Interviewer: The target is the ribonuclease VapC from Actinomycetes: MVTYYYLDSSVAVRIVLGHSSSAAQWFDSTTGRDDDRVVSSRILRTEITRVLRRESLPVTVRDQVLDYVDTIPLDHAVLQEAEAIIPHIRTLDAIHLASALRSGLEDLAVVTHDTTMKSVAAAIGFRITDPVG

The starting binder is a nanobody: QVQLQESGGGLVQPGGSLRLSCAASGDTSNVHRVGWYRQAPGHQRELVAVKLLGWIKGYTESVKGRFTISRDNARKMVYLQMNSLKPEDTAVYYCNAKASENPDPDSASTDYWGQGTQVTVSS

Co-folded model of the target and the binder:
């Protein structure tokens, strides 16, 4: 049995920039178990890259997280799904939730520290976890 | 307030090794990023290596595979192991710590710098 964790940018950025030791520990232990898989949208790579450039950090830092994340392609179907989400949420968060919905994974938890994302994801029916706290 | 003091610099032949040390004192509880920068005369200070919380490290391309950053949080030490040194590595090396009271990645951070230690690679 495999448990899937959909990693959003609010947690991923904190891991990459070192702002949450608990999130980093969660990621390390989760990706180290065969029973767990971490997934996210292709857009996550873009988000992390833009943050690293803002911080003047080597872009290759992103690989130390993204190499352990299975990527859901960003295509027209995902974008259309994101448009259909009725509760108000930021565009990039809608793309993440749409990617989670379109993944077809039955045992999937949304991993987020964003309060609005928690609320909308729960309303859609996702399990939520927040390793930042 | 964080105070940083570097040591371990010196003169070394090409191909040689040095280990730089950085002792941190003061309140290091909000430090989320440590790193080494270098500055040669007439040049801008440039990033050499960075270590973030967890396992994440970054290196400028010219030192990748030759330099290793590490951090001992219990002893409040940051290290830079420098192997296969080249003349172009000659510079003053500065220890850096970045701290933020707020864990939000968009919040302002404070940079702390050491005084620097000279590394000279010459035959």
């Amino acid at each position: 049995m495999v448990t899937y964790y959909y990693l959003d940018s609010s947690v991923a950025v904190r891991i990459v920039l070192g702002h949450s030791s608990s999130a980093a520990q969660w990621f390390d232990s989760t990706t180290g178990r065969d029973d767990d898989r971490v997934v996210s949208s292709r857009i996550l790579r873009t988000e992390i890259t833009r943050v690293l450039r803002r911080e003047s950090l080597p872009v290759t830092v992103r690989d130390q997280v993204l190499d352990y994340v299975d990527t859901i392609p960003l295509d027209h179907a995902v974008l259309q799904e994101a448009e259909a989400i009725i509760p108000h949420i930021r565009t990039l968060d809608a793309i993440h939730l749409a990617s989670a919905l379109r993944s077809g994974l039955e045992d999937l938890a949304v991993v987020t520290h964003d309060t609005t994302m928690k609320s909308v994801a729960a309303a859609i029916g996702f399990r939520i976890t927040d390793p930042v706290g | 307030q964080v105070q940083l003091q570097e040591s371990g610099g010196g003169l070394v032949q090409p191909g040689g090794s040095l280990r730089l040390s950085c002792a941190a004192s003061g309140d290091t509880s909000n430090v989320h990023r440590v790193g080494w920068y270098r500055q040669a005369p007439g040049h801008q200070r440039e990033l050499v290596a960075v270590k973030l919380l967890g396992w994440i490290k970054g290196y400028t391309e010219s030192v990748k595979g030759r330099f290793t950053i590490s951090r001992d949080n219990a002893r409040k030490m940051v290290y830079l192991q420098m192997n296969s040194l080249k003349p172009e590595d000659t510079a003053v090396y500065y220890c850096n710590a970045k701290a933020s009271e707020n864990p939000d990645p968009d919040s302002a951070s404070t940079d702390y710098w050491g005084q620097g230690t000279q590394v000279t690679v010459s035959s």

How does it sit?

Designer: Numbering each chain sequentially, rather than by an antibody scheme, its CDR2 lies across target residues Ile15 to Gly18, with binder Trp55 also reaching target Ala24, Phe27 and Asp28. In CDR3, Pro105 rests on target Val13 and Arg14, and Asp106 pairs with target Arg54. Every structure and binding outcome here is computed rather than measured.

Interviewer: Binder Leu52 rests on target Leu17, and Tyr59 grazes target Pro58. Does a variant with Leu52 to His and Tyr59 to Trp bind more tightly?

Designer: No, predicted binding is far weaker, and no reliable pose emerges. A polar histidine may suit the leucine contact poorly, though either change could be responsible.

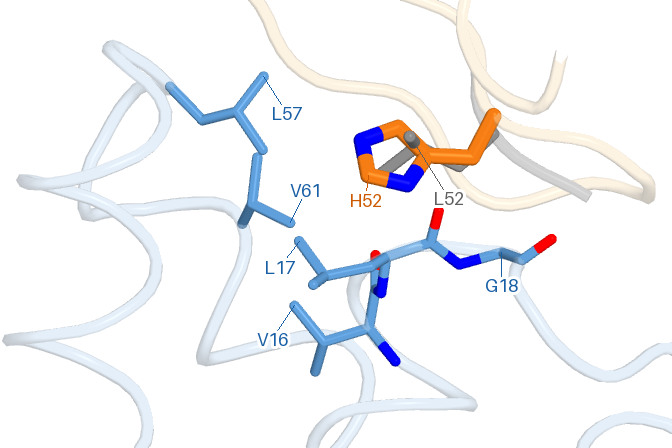
Leu52 to His near target Val16, Leu17 and Gly18, with the old side chain gray, the new one orange and target residues blue. Each close-up shows one of several predicted models, with close polar atoms joined by dashes; the text counts only contacts that most of the models share.

Interviewer: Binder Arg33 lies against target Leu57, and Asp106 has its salt bridge to target Arg54. If we change Arg33 to Thr and Asp106 to Lys, do we lose affinity?

Designer: Yes, predicted affinity falls sharply, and the binder's placement becomes uncertain. Lysine would face another positive charge, so repulsion is plausible, but shortening Arg33 may also cost something.

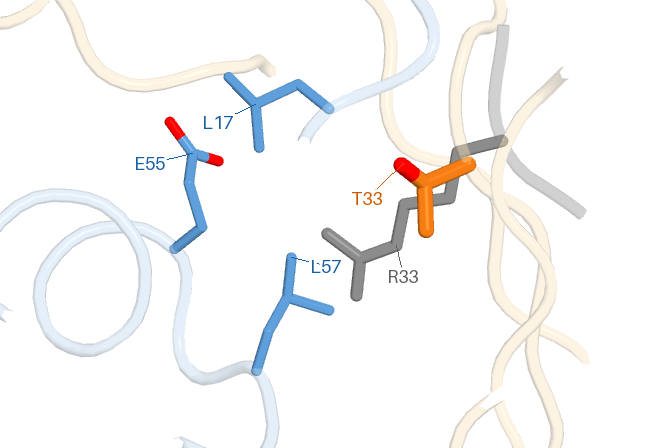
Arg33 to Thr, with target Leu17, Glu55 and Leu57.

Interviewer: Binder Val50 touches target Leu57, and Pro105 covers target Val13 and Arg14. Is binding lower or higher after Val50 to Leu and Pro105 to Ala?

Designer: Much lower, by prediction, with no dependable structure to inspect. Losing the proline ring could remove packing and loosen CDR3, although the leucine's effect cannot be separated out.

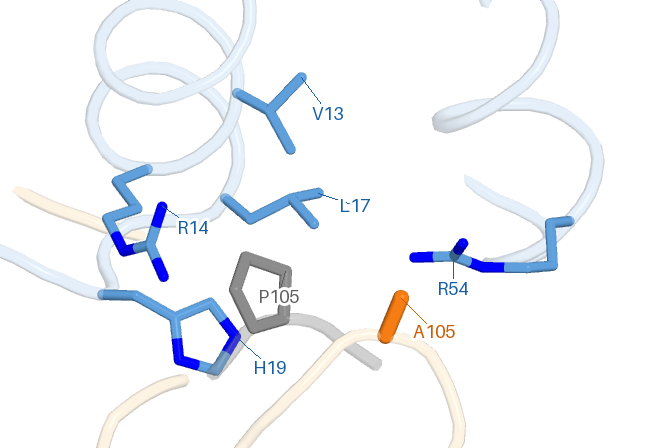
Pro105 to Ala, overlaid on the earlier pose, near target Val13, Arg14 and Arg54.

Interviewer: Take Val50 to Phe, again beside target Leu57, with Pro103 to Asp, where the proline's backbone hydrogen-bonds to target His19. Does this retain, exceed or fall short of the starting binding?

Designer: It is predicted to exceed it by far, and becomes the working design. Phe50 reaches both Leu57 and Val61 on the target. Asp103 makes a salt bridge and a backbone hydrogen bond to target Arg14, while binder Leu53 loses its packing against target Gly18. Broader hydrophobic coverage and the new charge pair may both contribute.

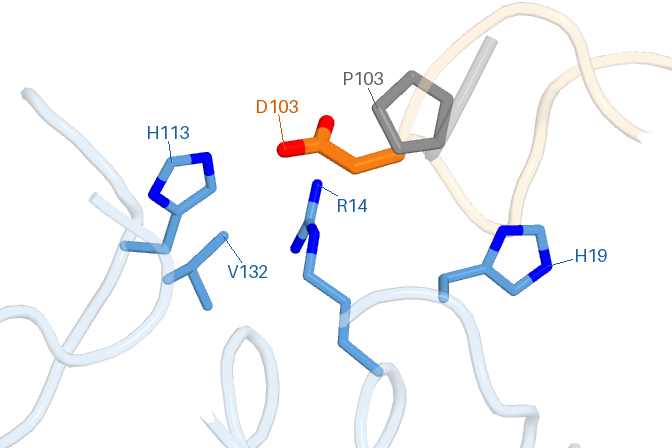
Pro103 to Asp, with target Arg14, His19 and His113.

Interviewer: Binder Lys57 hydrogen-bonds through its backbone to target Gln64, and Gly58 brushes target Val61. What do Lys57 to Thr and Gly58 to Met do to the interaction?

Designer: They loosen it greatly in the prediction, leaving the pose unresolved. A branched threonine might distort this stretch of backbone, or methionine might not fit where glycine sits.

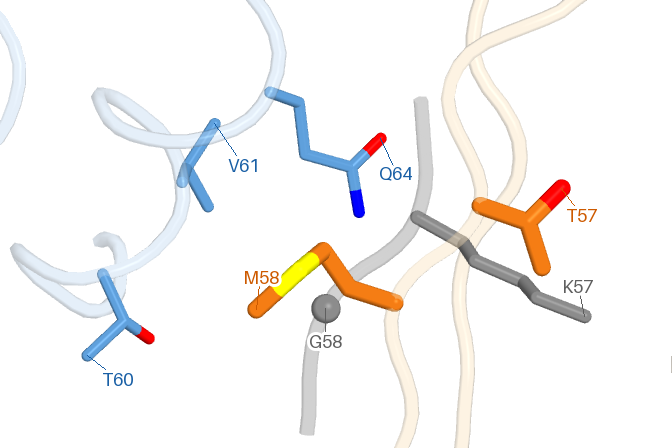
Lys57 to Thr and Gly58 to Met, with target Thr60, Val61 and Gln64.

Interviewer: Binder Arg33 now has a salt bridge to target Glu55 and touches target Leu57, while Phe50 covers target Leu57 and Val61. Do Arg33 to Asn and Phe50 to Glu give tighter binding than the working design?

Designer: No, computed binding is much weaker, without a trustworthy pose. Burying a carboxylate against hydrophobic residues is probably costly, and neutral asparagine cannot keep the salt bridge.

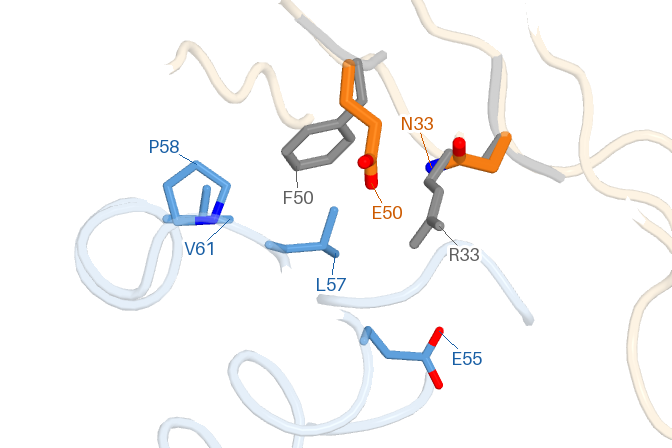
Arg33 to Asn and Phe50 to Glu, overlaid on the earlier pose, near target Glu55, Leu57 and Val61.

Interviewer: Binder His32 leans on target His19, and Ile56 on target Ile15. Do we lose affinity with His32 to Asn and Ile56 to Ser?

Designer: Yes, expected affinity drops steeply, and no clear arrangement emerges. Both replacements are small and polar, so each may give up packing surface.

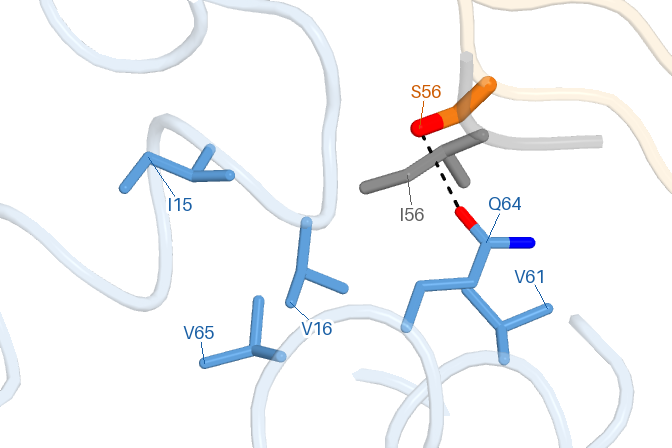
Ile56 to Ser, with target Ile15, Val16 and Gln64.

Interviewer: Is binding lower or higher after Arg33 to Gln and Gly58 to Ser? The arginine meets target Glu55 and Leu57, and the glycine just reaches target Val61.

Designer: Predicted binding is far lower, and the contacts cannot be assigned. Glutamine lacks the charge to pair with target Glu55, and even serine might be awkward in place of glycine.

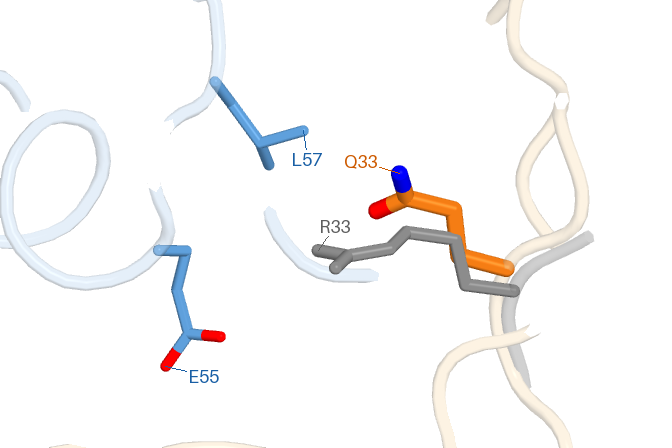
Arg33 to Gln, with target Glu55 and Leu57.

Interviewer: Binder Ile56 sits against target Ile15, while Asp104 skims target Arg14 and His19. Does Ile56 to Asn with Asp104 to Asn match, exceed or fall short of the working design?

Designer: It falls far short in predicted binding, with no settled pose. Again a polar residue at binder position 56 accompanies a large loss, suggesting a need for hydrophobic bulk, though neither variant isolates it.

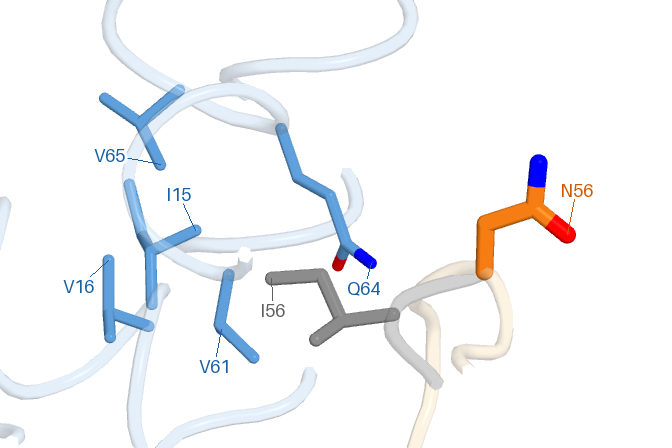
Ile56 to Asn, with target Ile15, Val16 and Val65.

Interviewer: Binder Lys57 has its backbone bond to target Gln64, and Asn102 lightly touches target His19. What happens to the interaction with Lys57 to Ser and Asn102 to Asp?

Designer: It is predicted to loosen greatly. Yet Ser57 keeps the bond, Asp102 keeps the light touch, and binder Ile56 gains packing against target Gln64. The contacts do not explain this loss.

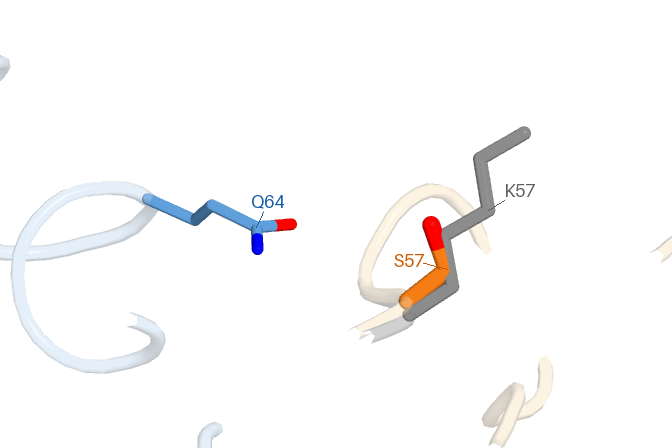
Lys57 to Ser, with target Gln64.

Interviewer: Binder Tyr59 only grazes target Pro58, and Lys98 has no consistent partner on the target. Is binding tighter with Tyr59 to Trp and Lys98 to Ala?

Designer: No, modelled binding is far weaker. Neither new residue adds a contact, but others shift. Binder Trp55 stops packing against target Ile15 and Ala24, instead touching target Gln64 and hydrogen-bonding to the backbone of Ala24. Binder Pro105 loses target His19. The changes may act indirectly, by reseating the loops.

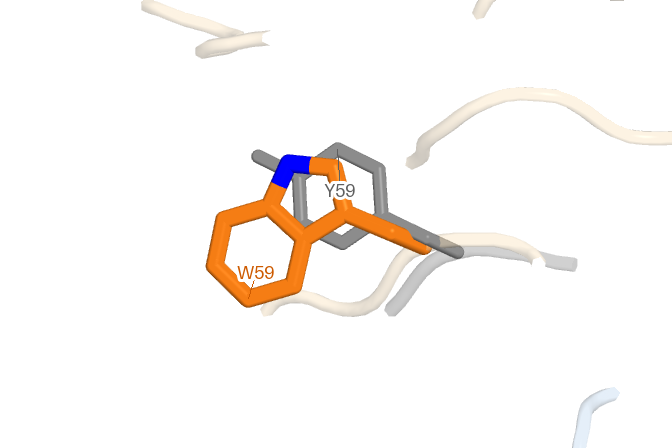
Tyr59 to Trp, with no target residue close enough to be drawn.

Interviewer: Binder His32 contacts target His19, and Leu52 lies over target Leu17 and Gly18. Do His32 to Tyr and Leu52 to Met cost affinity?

Designer: No, we gain predicted affinity, and both enter the working design. Tyr32 spans target Gly18 and His19, while Met52 keeps the leucine's partners. Binder Leu53 gains target Ser21, and Trp55 gains packing on target Gln64 and a hydrogen bond to the backbone of target Ala24. Binder Arg33, Leu47 and Ile56 lose packing on target Leu57, Pro58 and Ile15, respectively. A larger ring and a flexible methionine may together fit this surface better.

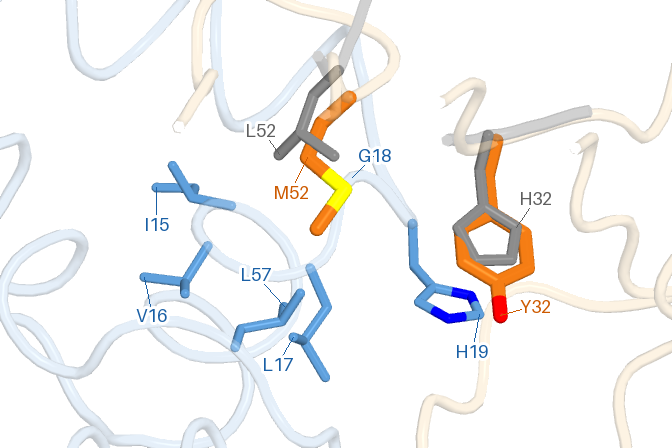
His32 to Tyr and Leu52 to Met, with target Leu17, Gly18 and His19.

Interviewer: Binder Arg33 now only brushes target Glu55 and Leu57. Pro105 nestles against target Val13, Arg14 and His19, its backbone hydrogen-bonded to target Arg54. Is binding lower or higher after Arg33 to Val and Pro105 to Trp?

Designer: Much lower in the prediction, with no credible placement. Tryptophan may be too bulky for the proline's niche. However, every variant replacing Arg33 has also fared badly, so it may matter despite its light contacts.

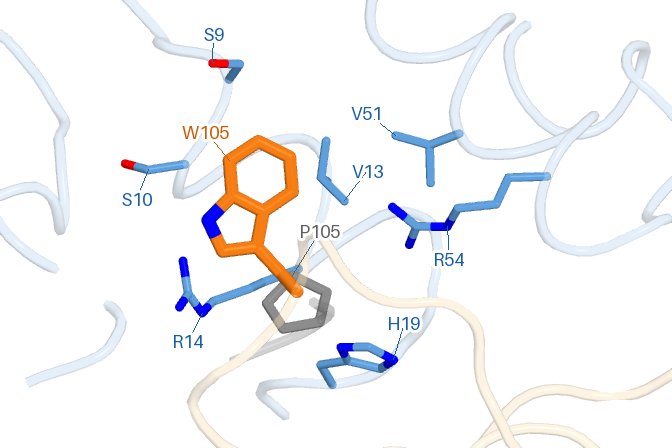
Pro105 to Trp, with target Val13, Arg14, His19 and Arg54.

Interviewer: Binder Phe50 covers target Leu57 and Val61, and Asp103 holds target Arg14. With Phe50 to His and Asp103 to Tyr, is the working design's binding retained, exceeded or missed?

Designer: Missed by a wide predicted margin, and the pose is uncertain. Tyrosine cannot form the salt bridge, and histidine is more polar than phenylalanine. Either could account for the loss.

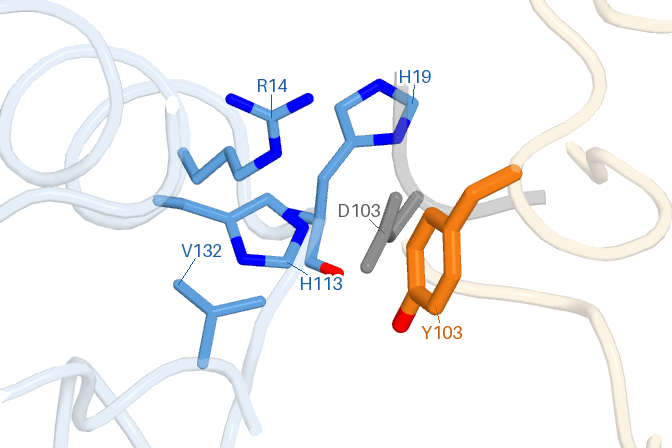
Asp103 to Tyr, overlaid on the earlier pose, near target Arg14, His19 and His113.

Interviewer: Binder Tyr32 rests on target Gly18 and His19, and Asn102 grazes that same histidine. What do Tyr32 to His and Asn102 to Thr do to the interaction?

Designer: They are predicted to tighten it, and both are carried forward. The restored His32 keeps the packing and hydrogen-bonds to the backbone of target Leu17, while Thr102 still only grazes target His19. Binder Met52, Leu53 and Ile56 gain packing on target Val16, Gly18 and Ile15, respectively. Closer seating along this stretch may explain the gain, which belongs to the pair of changes.

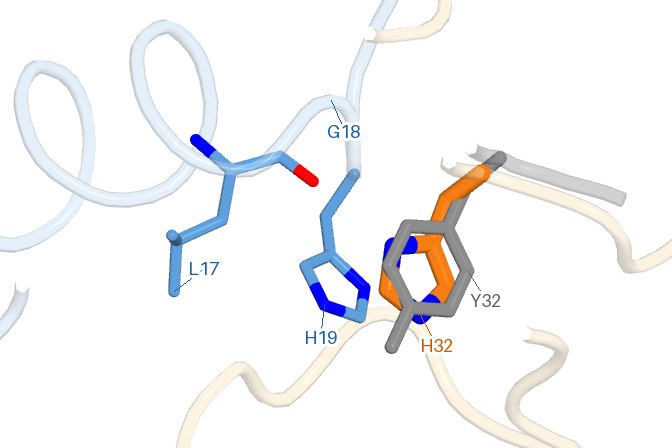
Tyr32 to His, with target Leu17, Gly18 and His19.

Interviewer: Binder Leu53 lies against target Gly18 and Ser21, and Lys57 still has its backbone bond to target Gln64. Does Leu53 to Tyr with Lys57 to Asn bind more tightly?

Designer: No, predicted binding is weaker, so the working design stands. Asn57 keeps the bond, but Tyr53 hardly reaches the leucine's partners, and binder Ile56 loses target Ile15. The rigid ring may fit here less well than leucine.

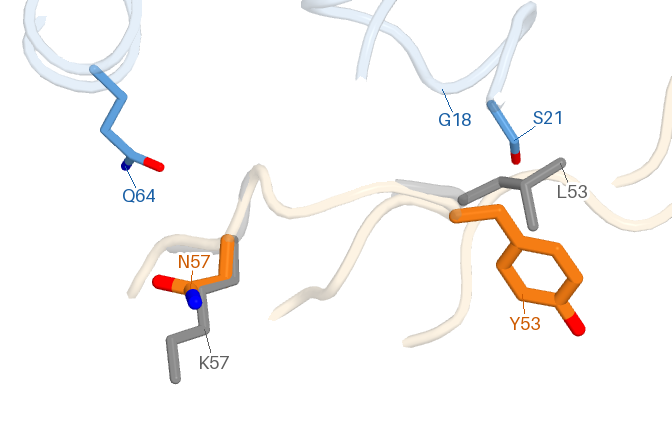
Leu53 to Tyr and Lys57 to Asn, with target Gly18, Ser21 and Gln64.

Interviewer: Which design comes out best overall?

Designer: The one carrying Val50 to Phe, Leu52 to Met, Asn102 to Thr and Pro103 to Asp. It is predicted to bind far better than the start, with a confidently modelled interface. Its sequence is: QVQLQESGGGLVQPGGSLRLSCAASGDTSNVHRVGWYRQAPGHQRELVAFKMLGWIKGYTESVKGRFTISRDNARKMVYLQMNSLKPEDTAVYYCNAKASETDDPDSASTDYWGQGTQVTVSS

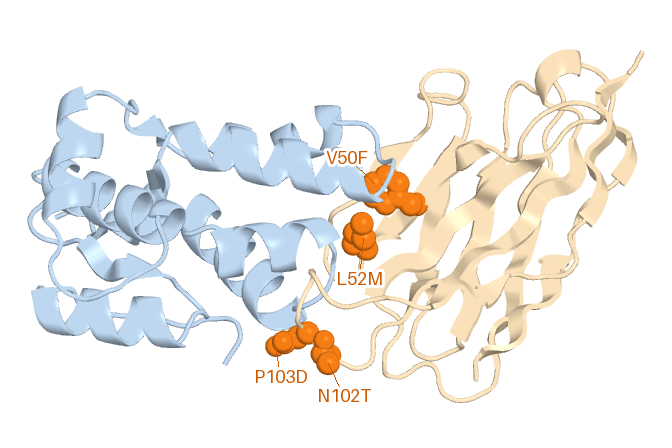
The whole final complex, with the target pale blue, the binder pale orange and side chains that differ from the start as orange spheres.

Interviewer: What does this target want from a binder?

Designer: The predictions favor a hydrophobic CDR2 face: an aromatic Phe50 over target Leu57 and Val61, flexible Met52 along target Val16 to Gly18, and aliphatic Leu53 and Ile56 alongside. Binder Trp55, never varied, covers target Ile15, Ala24, Phe27 and Gln64.

Around that face, they favor binder His32 hydrogen-bonding to the backbone of target Leu17, and a compact Pro105 against target Val13 and Arg14. Acidic side chains suit the target's arginines, with binder Asp103 meeting target Arg14 and His113, and binder Asp106 meeting target Arg54.

They disfavor polar replacements at binder positions 50, 52 and 56, a positive charge at 106, tryptophan at 59, and replacing Arg33, Lys57, Gly58 or Pro105. Because the changes all come in pairs, each single-position preference remains an inference.